Interviewer: The target is a putative ester cyclase from Sphaerisporangium, possibly a single domain of it: MSHSDDFTDRFVEAWNAHDISALVRLFHPDGVMVAPGGVGEDHEQIASMLEQFMIAFPDIKLTLWTALPSGESTALEMVLSGTHLGPFLLPGGGTLSPTGRPIAVRTCTFTTLEGGRIISHRVFFDQFELATQLGCTLHPPDEG

The starting design is a 70-residue minibinder: MDDEFEKIVNEAEKSIKALMKKAKDDDDKNILETLKERAQDIKESGPGAVNISQLFAIISMLFRFKEKLR

This is the structural model for those sequences.
């Protein structure tokens, strides 16, 4: 077990405590968070992105499966789980009202540290997987 | 009703039950419980592009659980 495991544990603990201030403090002042739904280019934007997840899923939890450190970077394999009990912001504007549906979404992150703080946090999950778990459907483009 | 679809869902449910007995971590158990509920919903609503996609995602997670709990 390495020192990078200690940082990873603190990140997951802060996320699962829904401690947005603690999470944001892990980011370098120039740190960027990139997720399927948007980009946070400063601490205020990053905090807003994290808060949106916790509003939509008040019981949201990251379950760590694998951590693969390499230099200043770490790839994480996790499951994002929770219950859709708050408004979920849609990419085109508007919100999806709470459905009460549970989610369990495979999630990967690639996180790079600079001076012990996150300079780059890239989040990957399948938006189709998430949307279908929430009861959304996909329509072919030719049918409008 | 699609016999192959229902057979695959039944196999997934059986695998979930077996993995729940092996899981020791509460977080893993909670994830498996969510998969169990989803599999049951899929079984009740039958095949369709969305349900087939969800079933494959469940199966993918169950294979990963089998590796993790080996």

Where do they meet?

Designer: The binder's second and third helices cover target strands bearing Thr63, Trp65, Val79 and Pro102, and a target helix bearing Glu129, Thr132 and Gln133. All structures and binding effects here are model predictions, so experiments might show something different.

Interviewer: What happens when the binder changes threonine 34 to isoleucine and valine 50 to glutamate?

Designer: The pair is expected to help, and becomes the current lead. On helix two, Ile34 keeps threonine's contacts with the target's Pro102 and Ala104 and adds Ile103. On helix three, Glu50 still touches the target's Thr132, but also reaches Thr137 and hydrogen-bonds to the Leu138 backbone. Either change could be responsible.

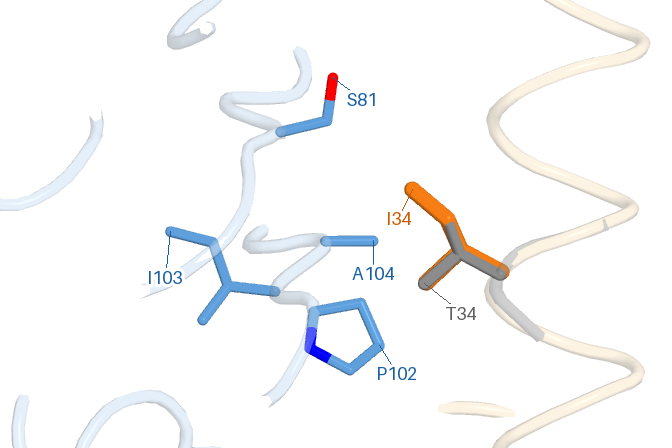
Threonine 34 (gray) to isoleucine (orange), with the target's Ser81, Pro102, Ile103 and Ala104 in blue. The close-ups each come from a single predicted structure, whose polar contacts are dashed; only those that persist from model to model count as bonds in the text.

Interviewer: How about serine 53 to leucine with arginine 64 to asparagine?

Designer: These helix-three changes are expected to hurt. Leu53 meets the target's Phe128, as serine does. Asn64 keeps the target's Trp65, but loses arginine's hydrogen bond to Thr66 and trades its Glu77 salt bridge for a hydrogen bond, the likelier cost.

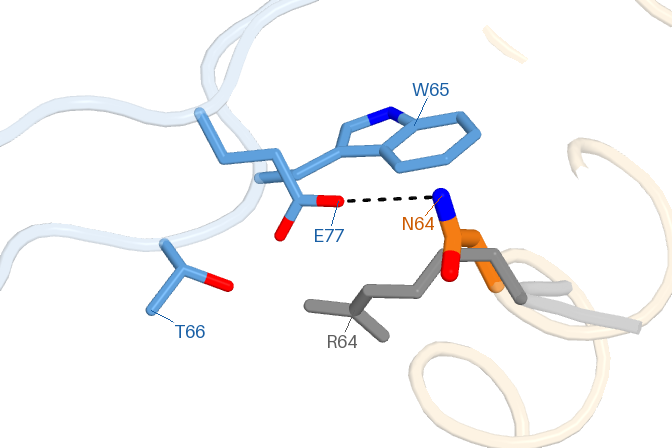
Arginine 64 to asparagine, with the target's Trp65, Thr66 and Glu77.

Interviewer: And isoleucine 31 to methionine with glutamate 50 to aspartate?

Designer: Expect them to hurt badly. Ile31, on helix two, normally rests against the target's Thr63 and Val79, while Glu50 reaches the Leu138 loop. Methionine may fit poorly or aspartate fall short, but the variant has no reliable placement to inspect.

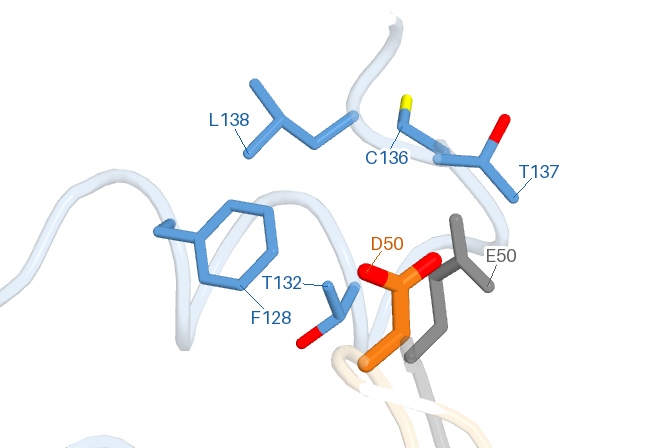
Glutamate 50 to aspartate, near the target's Thr132, Thr137 and Leu138.

Interviewer: What does glutamate 37 to alanine do?

Designer: No real difference is expected, so the current lead stays. This helix-two glutamate only grazes the target's Pro102, and alanine makes no lasting contact, so there seems little to lose.

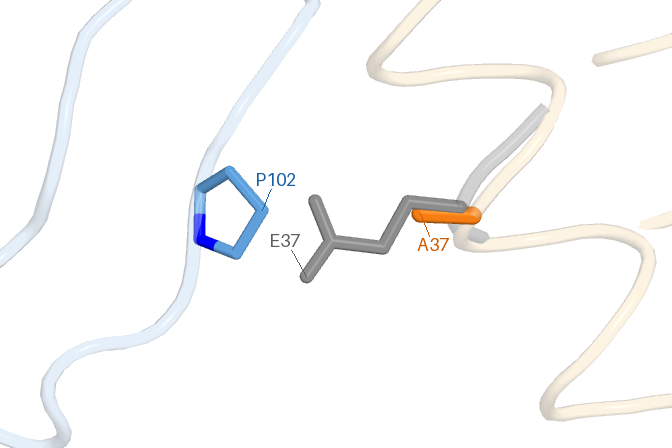
Glutamate 37 to alanine, beside the target's Pro102.

Interviewer: Leucine 35 to lysine?

Designer: That is expected to hurt severely, and the binder's position becomes uncertain. Leu35 has no stable target contact, so the interface doesn't explain it. Perhaps it supports helix two within the binder's core, where a charge would be costly.

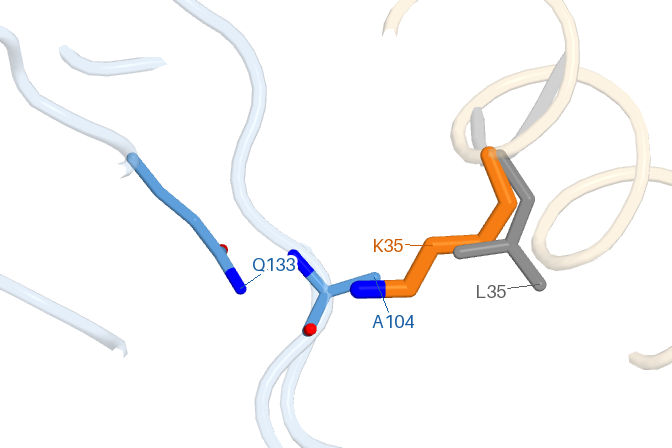
Leucine 35 to lysine, overlaid on the earlier design's pose, near the target's Ala104 and Gln133.

Interviewer: What about isoleucine 34 to lysine?

Designer: It too is expected to hurt greatly. Isoleucine covers the target's Pro102, Ile103 and Ala104, whereas the lysine variant finds no dependable binding position. That nonpolar patch probably tolerates a charge poorly.

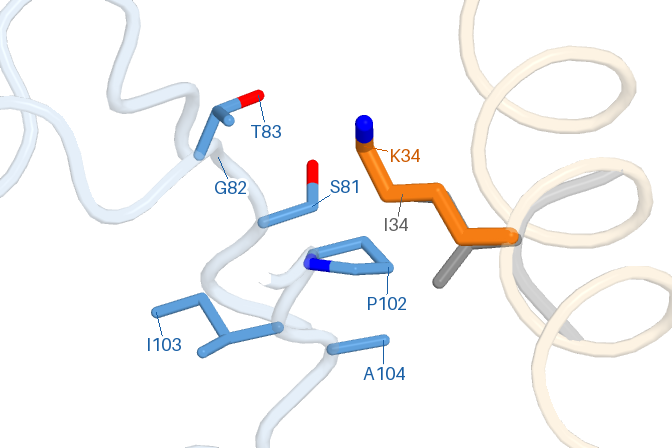
Isoleucine 34 to lysine, near the target's Pro102, Ile103 and Ala104.

Interviewer: Asparagine 30 to glutamine?

Designer: The expected effect is neutral, and it isn't kept. This helix-two position goes from brushing the target's Ser81 to brushing Lys61, and neither touch appears important.

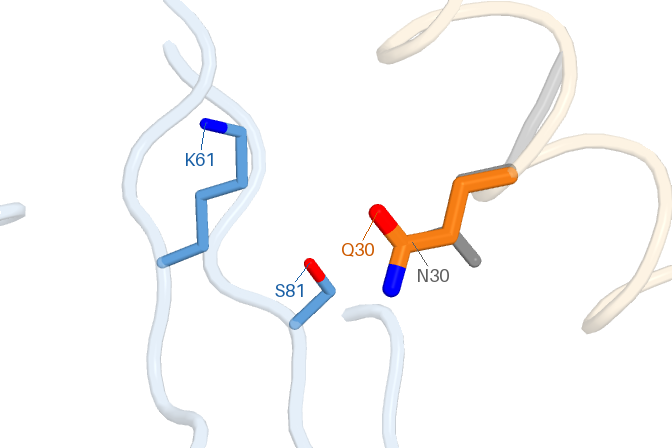
Asparagine 30 to glutamine, with the target's Lys61 and Ser81.

Interviewer: How does aspartate 27 to glutamate fare alongside glutamate 50 to histidine?

Designer: Together they are expected to hurt. On helix two, Glu27 preserves aspartate's contact with the target's Thr63 and its salt bridge to Lys61. His50 retains the Leu138 backbone bond but exchanges Thr132 for Phe128. The binder's Arg38 also shifts its hydrogen bond from the target's Gln133 to the Pro102 backbone. None of this clearly explains the decline.

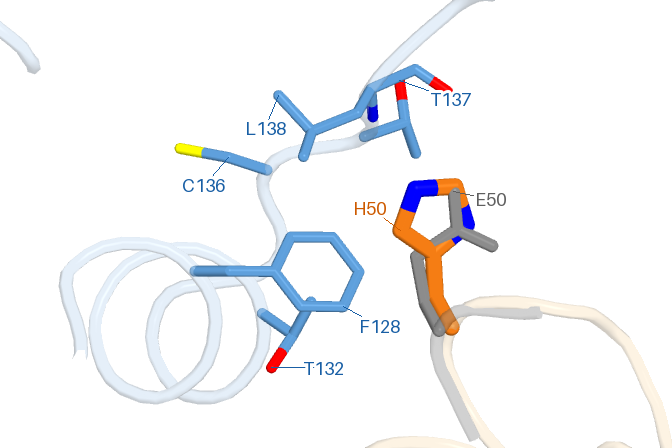
Glutamate 50 to histidine, near the target's Phe128, Thr132, Thr137 and Leu138.

Interviewer: Serine 53 to tyrosine?

Designer: Binding is expected to stay about level, so serine remains. Tyrosine keeps the target's Phe128, adds Glu129 and hydrogen-bonds to Asp126, while the binder's Met61 loses the target's Val79. The gains and loss may cancel.

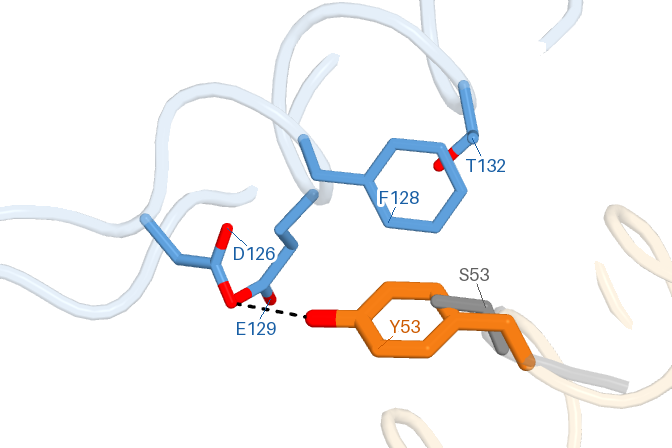
Serine 53 to tyrosine, with the target's Asp126, Phe128 and Glu129.

Interviewer: What of alanine 57 to threonine with lysine 68 to arginine?

Designer: These are expected to help, and both enter the current lead. They lie on helix three and keep their partners, the target's Glu129 and Trp65 respectively. The binder's Arg64 packs less against the target's Glu77 but retains the salt bridge. Threonine's hydroxyl could suit glutamate, and arginine's flat tip could suit tryptophan, but the contacts don't settle it.

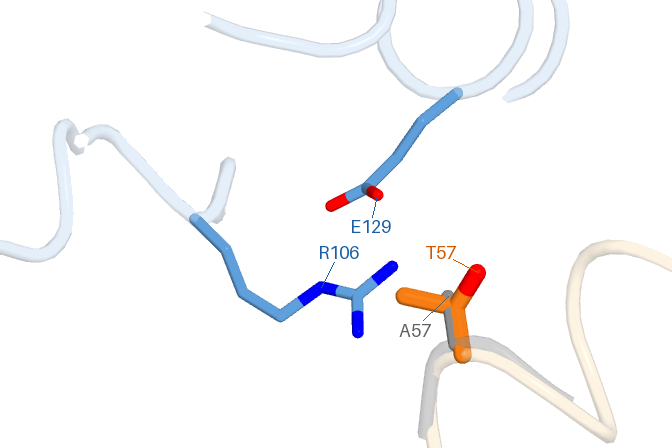
Alanine 57 to threonine, with the target's Arg106 and Glu129.

Interviewer: Arginine 64 to leucine?

Designer: On its own, this is expected to hurt. Leucine touches the target's Trp65 and Arg106 but gives up the bonds to Thr66 and Glu77. Further away, the binder's Glu50 loses its Leu138 bond, and both it and Gln54 leave the target's Thr132. As with asparagine, the missing salt bridge probably matters.

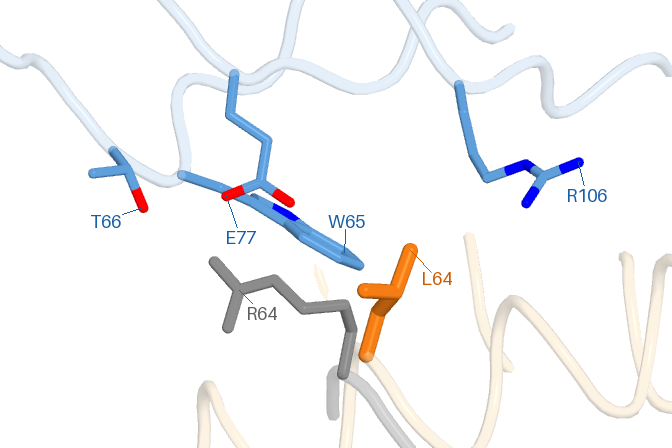
Arginine 64 to leucine, with the target's Trp65, Thr66, Glu77 and Arg106.

Interviewer: And arginine 38 to histidine?

Designer: Histidine is expected to help, and joins the current lead. From helix two, arginine hydrogen-bonds to the target's Gln133. Histidine still touches Gln133, but bonds to the Pro102 backbone and lies against Pro102 and Ile103. The binder's Glu37 now rests on that proline, and its Thr57 hydrogen-bonds to the target's Glu129. The compact ring may allow a snugger fit.

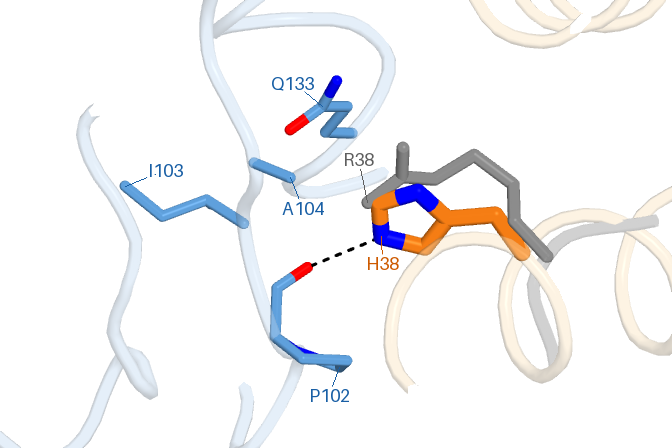
Arginine 38 to histidine, with the target's Pro102, Ile103 and Gln133.

Interviewer: Glutamate 37 to tryptophan?

Designer: The current lead takes this change, which is expected to help. Glutamate touches only the target's Pro102, while tryptophan spans Arg101 too, although the binder's His38 loses the target's Ile103. Broad aromatic rings suit proline and arginine, which may be why tryptophan gains where alanine doesn't.

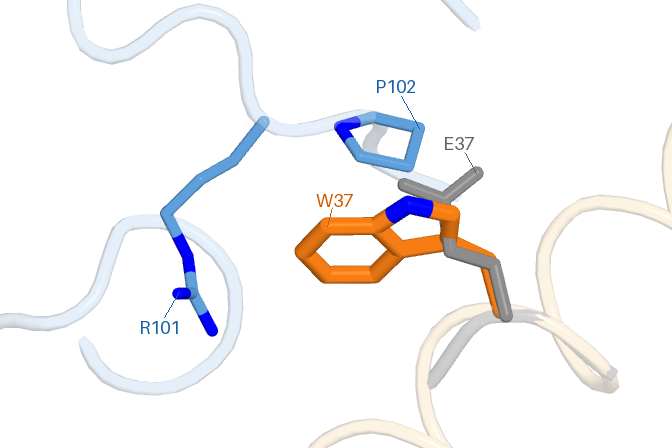
Glutamate 37 to tryptophan, with the target's Arg101 and Pro102.

Interviewer: Serine 53 to lysine?

Designer: It is expected neither to help nor to hurt, and is left out. Lysine keeps the target's Phe128, adds Glu129 and forms a salt bridge with Asp126, but approaches the positive Arg106. The binder's Gln54 gains the target's Gln133, while its Thr57 loses the Glu129 bond. Again, the effects may balance.

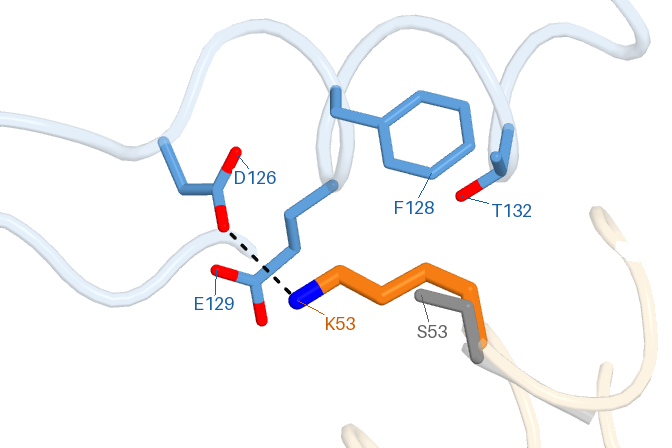
Serine 53 to lysine, with the target's Asp126, Phe128 and Glu129.

Interviewer: Methionine 1 to glycine with aspartate 26 to glutamate?

Designer: Little should change, so neither is carried forward. These positions, at the binder's terminus and on helix two, have no persistent target contact before or after. Its Arg64 loses only packing against the target's Glu77.

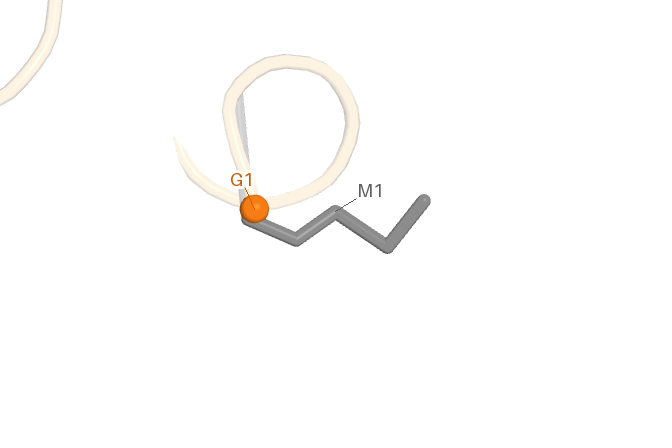
Methionine 1 to glycine, with no target residue near enough to draw.

Interviewer: What about isoleucine 31 to glutamate with tryptophan 37 to tyrosine?

Designer: This combination is expected to hurt substantially. Glu31 keeps the target's Thr63 and Val79 and hydrogen-bonds to the threonine, but puts a charge against nonpolar valine. Tyr37 keeps the target's Pro102 and loses Arg101. Among other shifts, the binder's His38 stops packing against that proline. I suspect the charge, though the changes aren't separated.

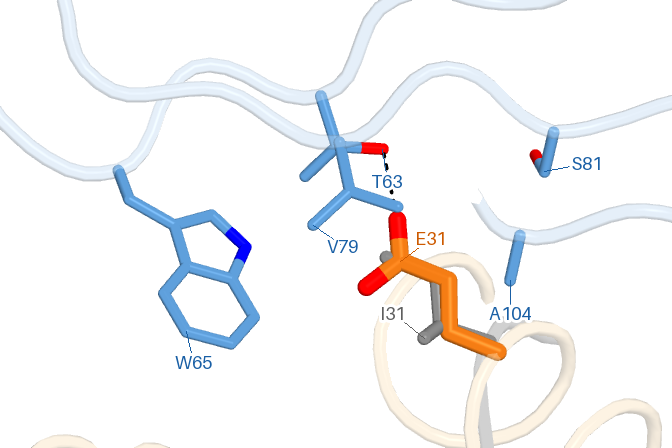
Isoleucine 31 to glutamate, near the target's Thr63 and Val79.

Interviewer: And isoleucine 34 to phenylalanine with arginine 68 to glutamate?

Designer: They are expected to hurt heavily. Phe34 keeps the target's Pro102 but leaves Ile103 and Ala104 for Ser81 and Gly82, suggesting it is too bulky. Arg68 lies against the target's Trp65 and by now bonds to its backbone, whereas glutamate scarcely reaches it. Both could contribute.

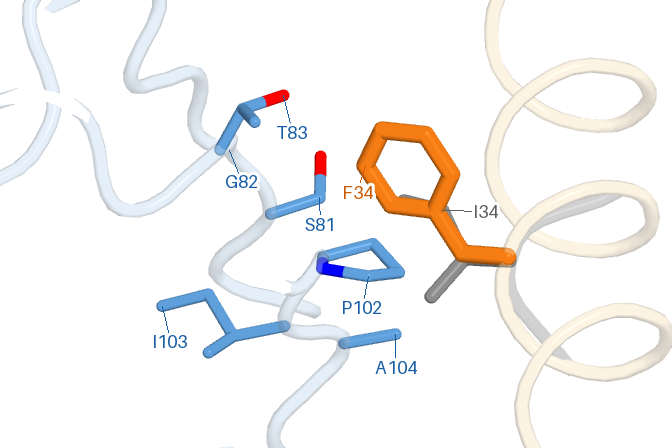
Isoleucine 34 to phenylalanine, near the target's Ser81, Gly82, Pro102, Ile103 and Ala104.

Interviewer: Which design comes out best?

Designer: The current lead, with Ile34, Trp37, His38, Glu50, Thr57 and Arg68, is predicted to bind far better than the start, with a confidently modelled interface: MDDEFEKIVNEAEKSIKALMKKAKDDDDKNILEILKWHAQDIKESGPGAENISQLFTIISMLFRFKERLR

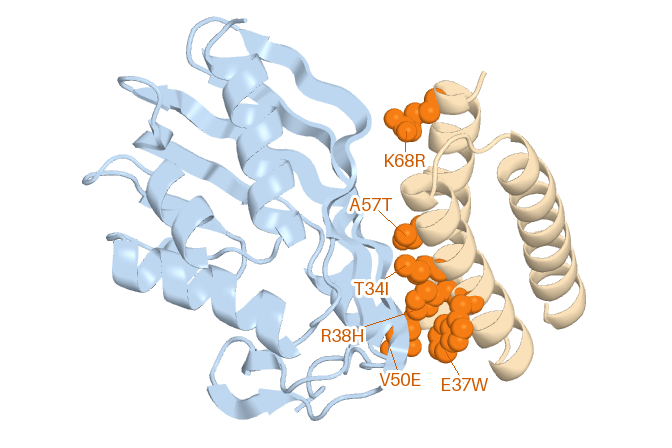
The final complex, with the target pale blue, the binder pale orange and side chains that differ from the start as orange spheres.

Interviewer: So what does this target want from a binder?

Designer: On helix two, the predictions favor branched nonpolar residues at 31 and 34, tryptophan at 37 and histidine at 38, covering the target's Val79 and its strand from Arg101 to Ala104. The binder's Asp27 and Asp41 pair with the target's Lys61 and Arg101.

On helix three, they favor glutamate at 50 reaching the target's Leu138 backbone, threonine at 57 facing Glu129, and arginines at 64 and 68 beside Trp65, with Arg64 bridging to Glu77. The binder's Met61 and Phe65 supply nonpolar packing, while its positions 30 and 53 seem tolerant.

The predictions argue against lysine at 34 or 35 and against giving up Arg64. With less certainty, because these come in pairs, they also disfavor replacing Ile31 or Glu50, a bulky ring at 34 and an acid at 68.